A binder for this bacterial profilin faces a mixed surface, with aromatic and aliphatic side chains lying among acidic and basic ones. Covering the greasy parts releases water, but polar groups buried alongside them need new partners.

The target's sequence is: MSVATPDWVARHDAKLVASENGQSWMLFFGDELTYLISLIPSKGKHGVKIMQTINGKQLPCDKIFDTADEACLAGLDVFRAKVGW

The starting binder, a nanobody, is: QVQLVESGGGLVQAGGSLRLSCAASGFTFSSYRLAWYRQAPGKEREWVAAISSKYGKTKYADSVKGRFTISRDNAKNTVYLQMNSLKPEDTAVYYCYVLRDLGYWGQGTQVTVSA

Structure prediction before any mutation:
């Protein structure tokens, strides 16, 4: 699960590359890196950090997961919702 | 405020052509990838074509390659979809899309291709 690219990514002409530890992802259109998505500690639980690579701007995200497994499984869905996919 | 406004849809017979336009405002148009999507009744919205900001590289879904052409005019803040050799299965609402800080969708324009 943590290493598999969700099928909705390819449906948007995008590619998602997971880090070796499976806790961050790079999103590409073609060869252009556009977003960095990371699981981060937040308030003793698990948050999601989303950054635009063009300007280094971190997007607001308040979603917190109770467990690491939930964050790994559903963290990308936070990104999906923000981009309207 | 980001705005995307599609136009150019209509009714056309199979084998015909249409040219869609998407007028954009509220952002630096030349800096962003633009895409077209479509949604047929009862189906999920699907990606159709995209054009990059840098060098204007184009990509197409397999179902439209060779028939559709995406282009952009940065002076007019407009992206186009030239649709040739239209088939009934191309019938859908066509949407313009840009991914900036959020994903932004236009309101859509209806394309209907009759047999």
């Amino acid at each position: 699960m943590s290493v598999a690219t969700p099928d909705w990514v390819a449906r948007h002409d995008a590619k998602l590359v997971a880090s070796e530890n499976g806790q961050s992802w790079m999103l590409f259109f073609g060869d252009e890196l556009t977003y960095l998505i990371s699981l981060i500690p937040s308030k003793g639980k698990h948050g999601v950090k989303i950054m635009q690579t063009i300007n280094g701007k971190q997007l607001p995200c308040d979603k917190i997961f109770d467990t690491a497994d939930e964050a790994c499984l559903a963290g990308l869905d936070v990104f999906r919702a923000k981009v309207g996919w | 405020q980001v705005q995307l406004v599609e136009s150019g849809g209509g009714l056309v017979q199979a084998g015909g052509s249409l040219r869609l336009s998407c007028a954009a405002s509220g952002f630096t148009f030349s800096s962003y990838r633009l895409a077209w999507y479509r949604q047929a009744p009862g189906k999920e919205r699907e990606w159709v074509a995209a054009i990059s900001s840098k060098y204007g590289k184009t990509k197409y879904a397999d179902s439209v390659k060779g028939r559709f052409t995406i282009s952009r005019d940065n002076a007019k803040n407009t992206v186009y979809l030239q649709m040739n050799s239209l088939k009934p299965e191309d019938t859908a609402v066509y949407y313009c899309y840009v991914l900036r800080d959020l994903g932004y969708w236009g309101q859509g324009t209806q394309v209907t291709v009759s047999a």

Every structure and binding effect here is a computational prediction, with no experimental measurement behind it. Numbering is sequential along each chain, not by an antibody scheme. Each trial swaps binder residues in the parent, meaning the best design so far.

## Trial 1: L99→W/G103→L

In CDR3, L99 rests on target F29, Y35 and V83, while G103 grazes target K82 and V83. The pair is predicted to make binding much worse. No reliable pose emerges; the added bulk may crowd the interface, though neither swap can be singled out.

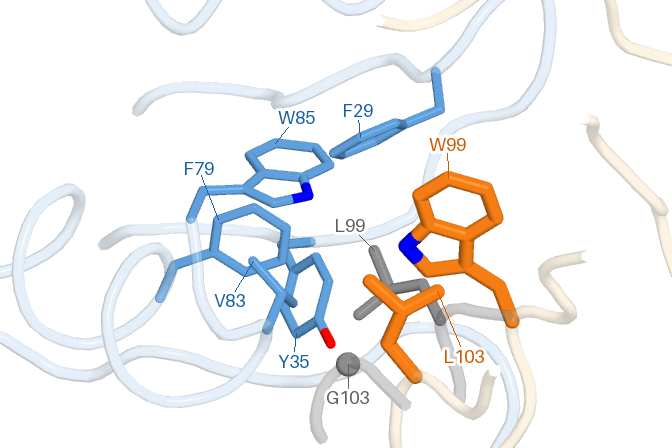
L99→W/G103→L near target F29, Y35 and V83, with old side chains gray, new ones orange and target residues blue. Only one of the repeated predictions is pictured each time, with dashes for its possible hydrogen bonds; the description keeps to bonds found in a majority of the models.

## Trial 2: L34→M

L34, in CDR1, has no lasting contact with the target. Predicted binding after the swap is about the same. Methionine makes no lasting contact either, which probably explains the indifference, and the parent keeps leucine.

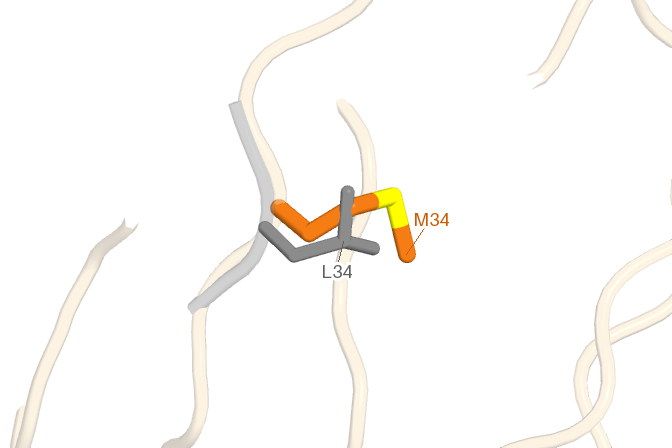
L34→M, with no target residue close enough to draw.

## Trial 3: R33→M/K59→N

R33 in CDR1 and K59 in CDR2 both form salt bridges with target D13, and R33 also lies against target F29. The computed result is a loss relative to the parent. The variant cannot be placed with confidence. Removing both positive charges may leave the aspartate poorly compensated.

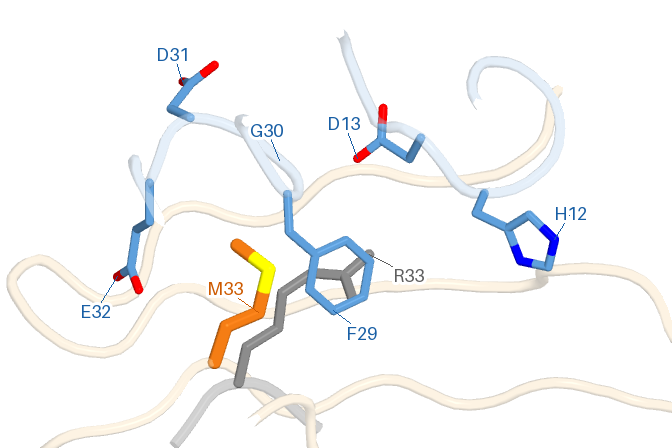
R33→M near target D13 and F29.

## Trial 4: G103→N

G103 only brushes target K82 and V83. With asparagine here, the binder's modelled hold is weaker and its pose uncertain. Glycine may be supplying a backbone shape or close approach that a side chain hinders.

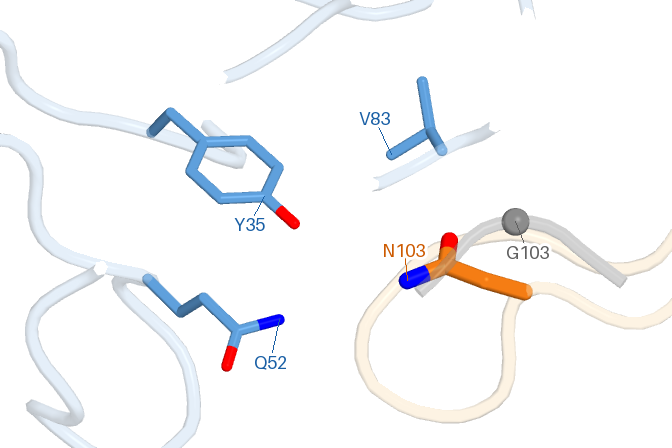
G103→N near target Y35, Q52 and V83.

## Trial 5: R33→F/L102→I

R33 meets target D13 and F29, and CDR3's L102 leans on target K82. The model estimates that these swaps sharply diminish binding. It finds no dependable pose, so the cause could be the nonpolar ring, isoleucine's branching near the backbone, or both.

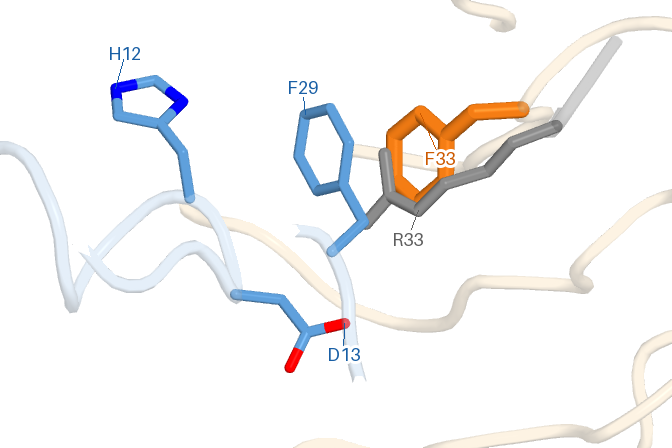
R33→F, laid onto the parent's pose, near target H12, D13 and F29.

## Trial 6: R33→W/L102→D

The same positions change, again starting from R33 on target D13 and F29 and L102 on target K82. In the model, the pair seems to disfavor complex formation. Aspartate could in principle pair with the lysine, but no trustworthy pose supports that, and tryptophan may be too large.

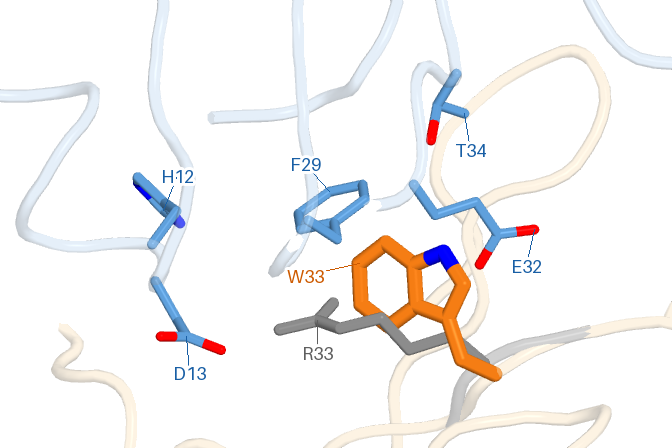
R33→W, laid onto the parent's pose, near target D13, F29 and E32.

## Trial 7: Y97→R/D101→G

In CDR3, Y97 packs against target W85 and hydrogen bonds to it and to the target's V83 backbone. D101 skims target Y35, Q52 and L59. The swaps are expected to make binding far worse. No convincing pose remains, plausibly because the aromatic contact is gone or glycine loosens the loop.

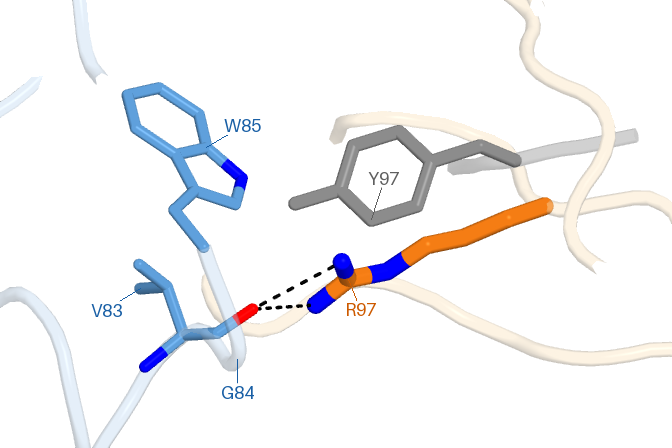
Y97→R near target V83, G84 and W85.

## Trial 8: D101→Y

D101 has only glancing contact with target Y35, Q52 and L59. Computed binding after this swap is weaker, and the pose is unresolved. Such light contacts do not explain the loss.

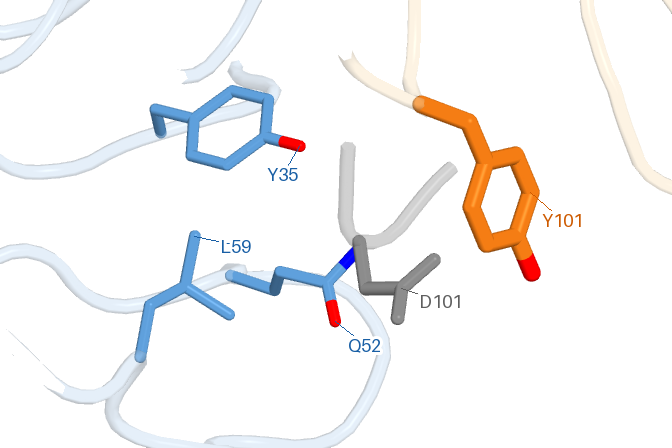
D101→Y, laid onto the parent's pose, near target Y35, Q52 and L59.

## Trial 9: R33→H

R33 pairs with target D13 and covers target F29. With this swap alone, the prediction is a large gain over the parent, and the variant becomes the new parent.

H33 gives up the salt bridge but nestles against target F29, G30 and E32, its backbone hydrogen bonding to E32. The pose shifts: binder Y32 reaches target I54, binder S53 bonds to target E32, and binder Y97 meets target F29. Binder L99 leaves target Y35, and binder R100 loses its backbone bonds to target Y35 and Q52. The shorter side chain probably lets CDR1 sit closer.

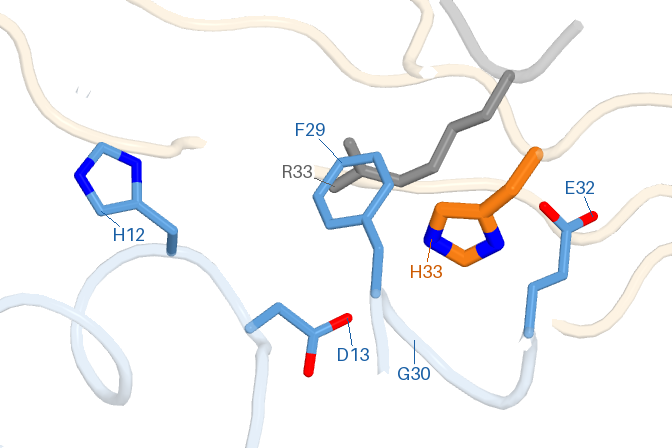
R33→H near target D13, F29, G30 and E32.

## Trial 10: K59→R

K59 lies against target D13 and forms a salt bridge with it. With arginine, the predicted hold is much weaker, and no pose is credible. Since the charge is preserved, the broader guanidinium group may simply fit badly.

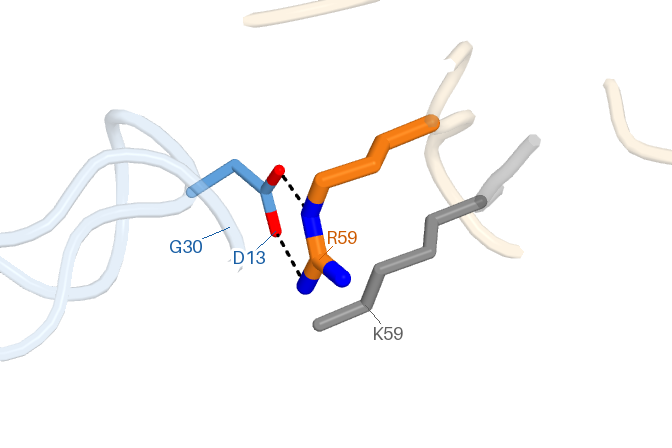
K59→R near target D13 and G30.

## Trial 11: Y55→N/L102→E

Y55 in CDR2 has no persistent target contact, while L102 rests on target K82. The model estimates that the pair boosts binding, and both swaps are carried forward.

N55 just reaches target D31. E102 still packs against target K82, without a salt bridge. New hydrogen bonds join binder H33 to target D13, binder S52 to target D31, and binder K54 to that residue's backbone. This richer polar network may explain the gain, but neither swap is tested alone.

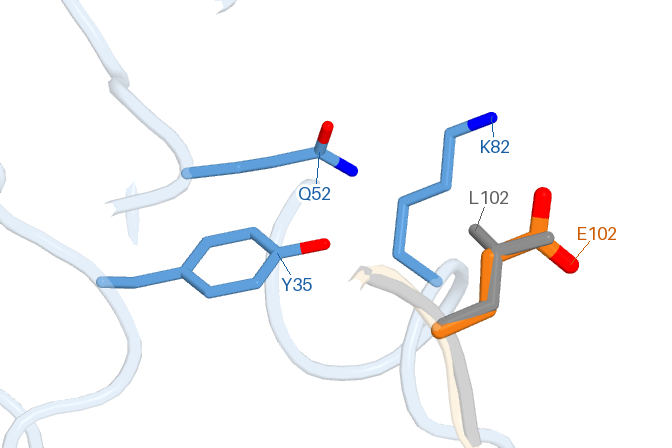
L102→E near target Y35, Q52 and K82.

## Trial 12: H33→R/L99→E

H33 bonds to target D13 and E32 and contacts target F29 and G30; L99 now covers target F29, T34 and V83. The modelled pair strongly disfavors complex formation, leaving no reliable pose. It undoes an earlier gain and puts a charge on a largely nonpolar patch, and either could be costly.

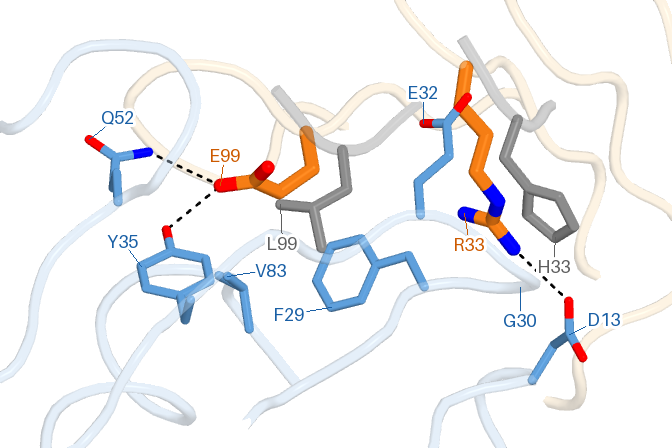
H33→R/L99→E near target D13, F29, E32 and V83.

## Trial 13: S31→N/Y97→R

S31 in CDR1 grazes target E32. Y97 packs against target F29 and W85, with hydrogen bonds to W85 and the V83 backbone. The swaps are predicted to make binding much worse, and the pose is uncertain. Both variants with R97 fare badly, suggesting that tyrosine matters, although each includes a second swap.

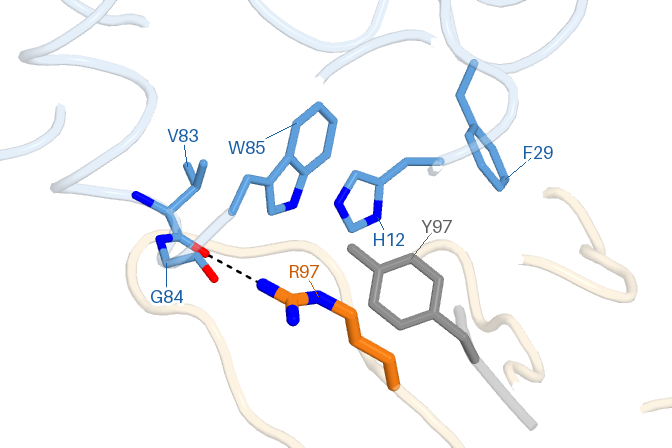
Y97→R near target F29, V83 and W85.

## Trial 14: S52→I

S52 in CDR2 hydrogen bonds to target D31. Expected binding after the swap is far weaker, with no dependable pose. Isoleucine has no hydroxyl and probably pushes nonpolar bulk against the carboxylate.

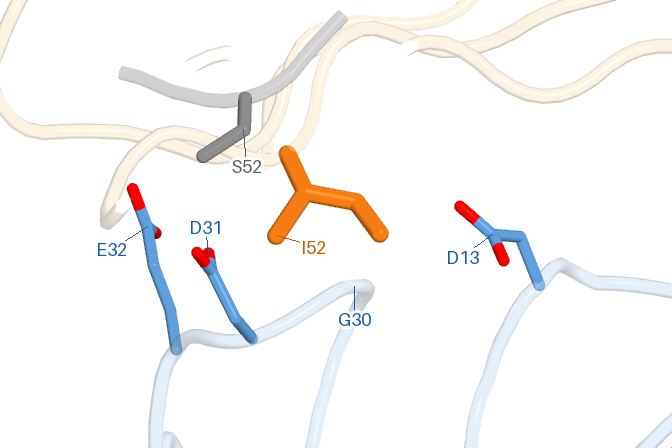
S52→I, laid onto the parent's pose, near target D31 and E32.

## Trial 15: D101→R/G103→E

In this parent, both residues hydrogen bond through their backbones, D101 to target Y35 and Q52, and G103 to the target's K82 backbone. The computed result is a large loss. The variant has no clear pose; longer side chains may distort the loop that presents those bonds.

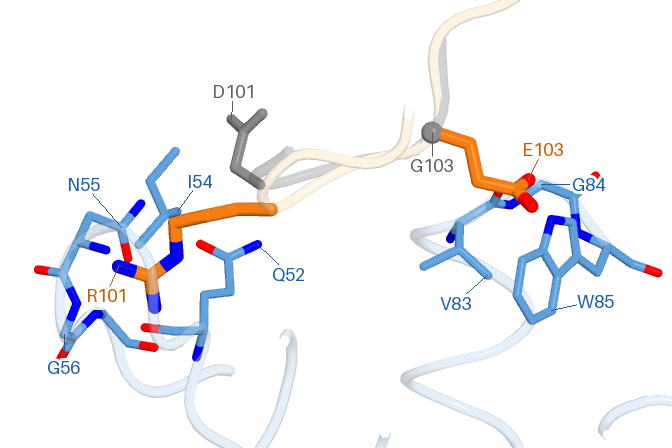
D101→R/G103→E, laid onto the parent's pose, near target Q52, N55 and V83.

## Trial 16: A50→N/S53→Y

In CDR2, A50 lightly touches target D13, and S53 hydrogen bonds to target E32. In this variant, the predicted hold is weaker.

N50 bonds to target D13 and meets target F29, Y53 keeps the bond to target E32, and binder K54 gains a salt bridge there. However, binder H33 trades its contact with target G30 and its bonds to target D13 and E32 for a bond to target D31. Disturbing H33 may cost more than the additions repay.

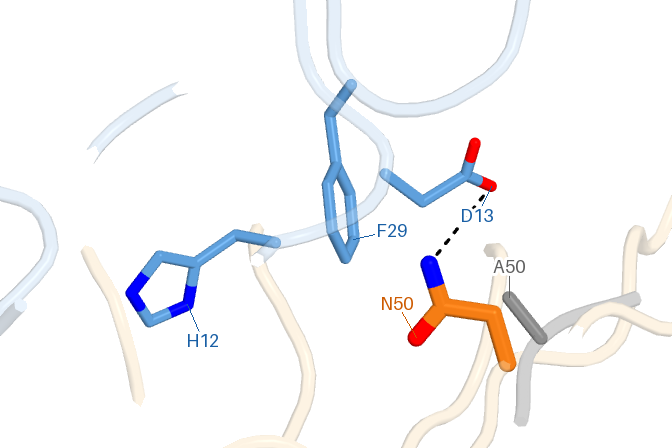
A50→N near target H12, D13 and F29.

## Trial 17: D101→I

The backbone of D101 bonds to target Y35 and Q52. The model estimates that isoleucine greatly diminishes binding.

I101 keeps only the bond to target Y35, and packs against target Q52 and N55. Binder W105 gains a bond to the target's G84 backbone, but binder H33 loses packing on target E32, binder K54 its bond to target D31, and binder R100 its contact with target I54. Aspartate may support a loop shape on which the wider interface depends.

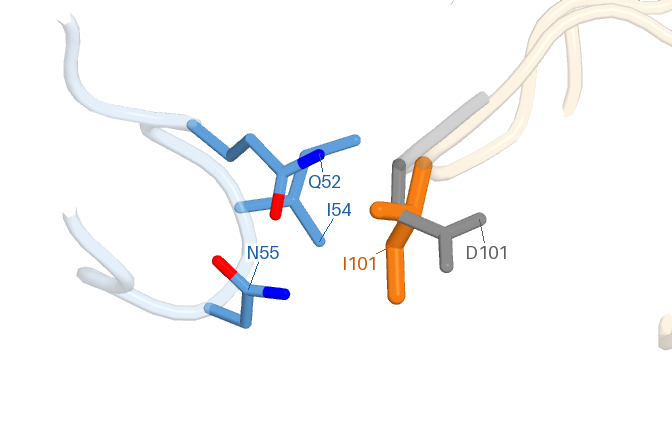
D101→I near target Q52, I54 and N55.

## Trial 18: H33→L/R100→L

H33 bonds to target D13 and E32 and packs against target F29, G30 and E32. R100 in CDR3 lies on target I54. Relative to the parent, the pair is predicted to favor complex formation, and both swaps are kept.

L33 retains packing on target F29 and E32 and the backbone bond to E32, but loses the D13 and G30 contacts. L100 only brushes target I54, and binder S53 loses its bond to target E32. These contacts do not explain the gain, and neither swap can claim it alone.

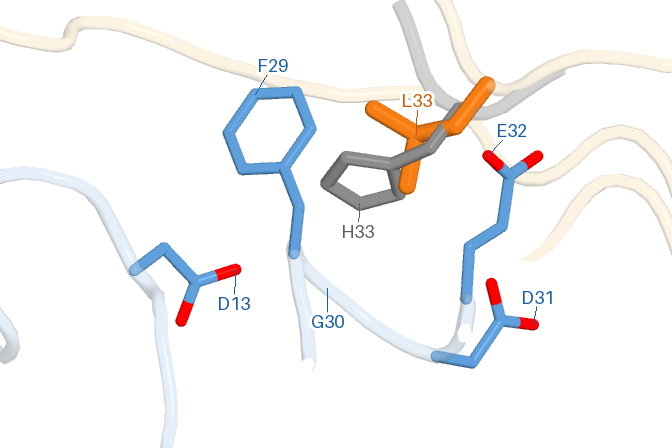
H33→L near target D13, F29 and E32.

## What the target wants

The best design carries R33→L/Y55→N/R100→L/L102→E. It is predicted to bind far better than the start, with a confidently modelled interface.

Its sequence is: QVQLVESGGGLVQAGGSLRLSCAASGFTFSSYLLAWYRQAPGKEREWVAAISSKNGKTKYADSVKGRFTISRDNAKNTVYLQMNSLKPEDTAVYYCYVLLDEGYWGQGTQVTVSA

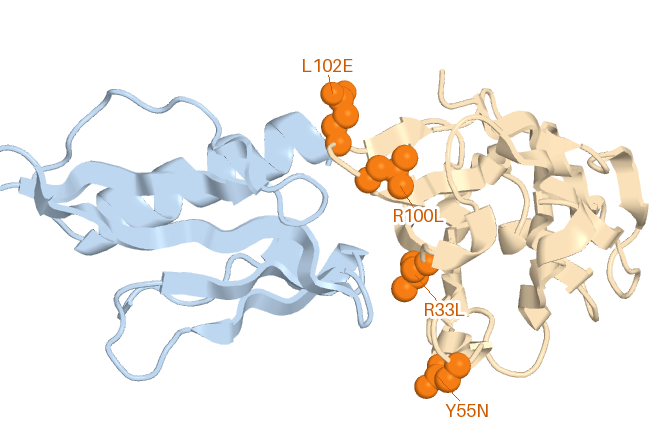
The whole final complex, with the target pale blue, the binder pale orange and side chains that differ from the start as orange spheres.

The predictions favor covering target F29 with binder Y97, L99 and a medium-sized residue at 33, either histidine or leucine. Y97 also engages target V83 and W85. Around this center, binder Y32 covers target I54, while framework Y37 and W47 meet target H12.

At the polar edges, they favor lysine at binder position 59 for target D13 and a small hydrogen-bonding residue at 52 for target D31. Binder D101 and G103, which bond through their backbones, are best retained. Binder N55, L100 and E102 are supported only as parts of paired swaps.

The predictions argue against arginine at binder positions 33 and 59, nonpolar bulk at 52 or 101, and a side chain at 103. With less certainty, they also disfavor large aromatics at 33 or 99 and charges at 97 or 99. Here, fit appears to count for more than extra contacts or salt bridges.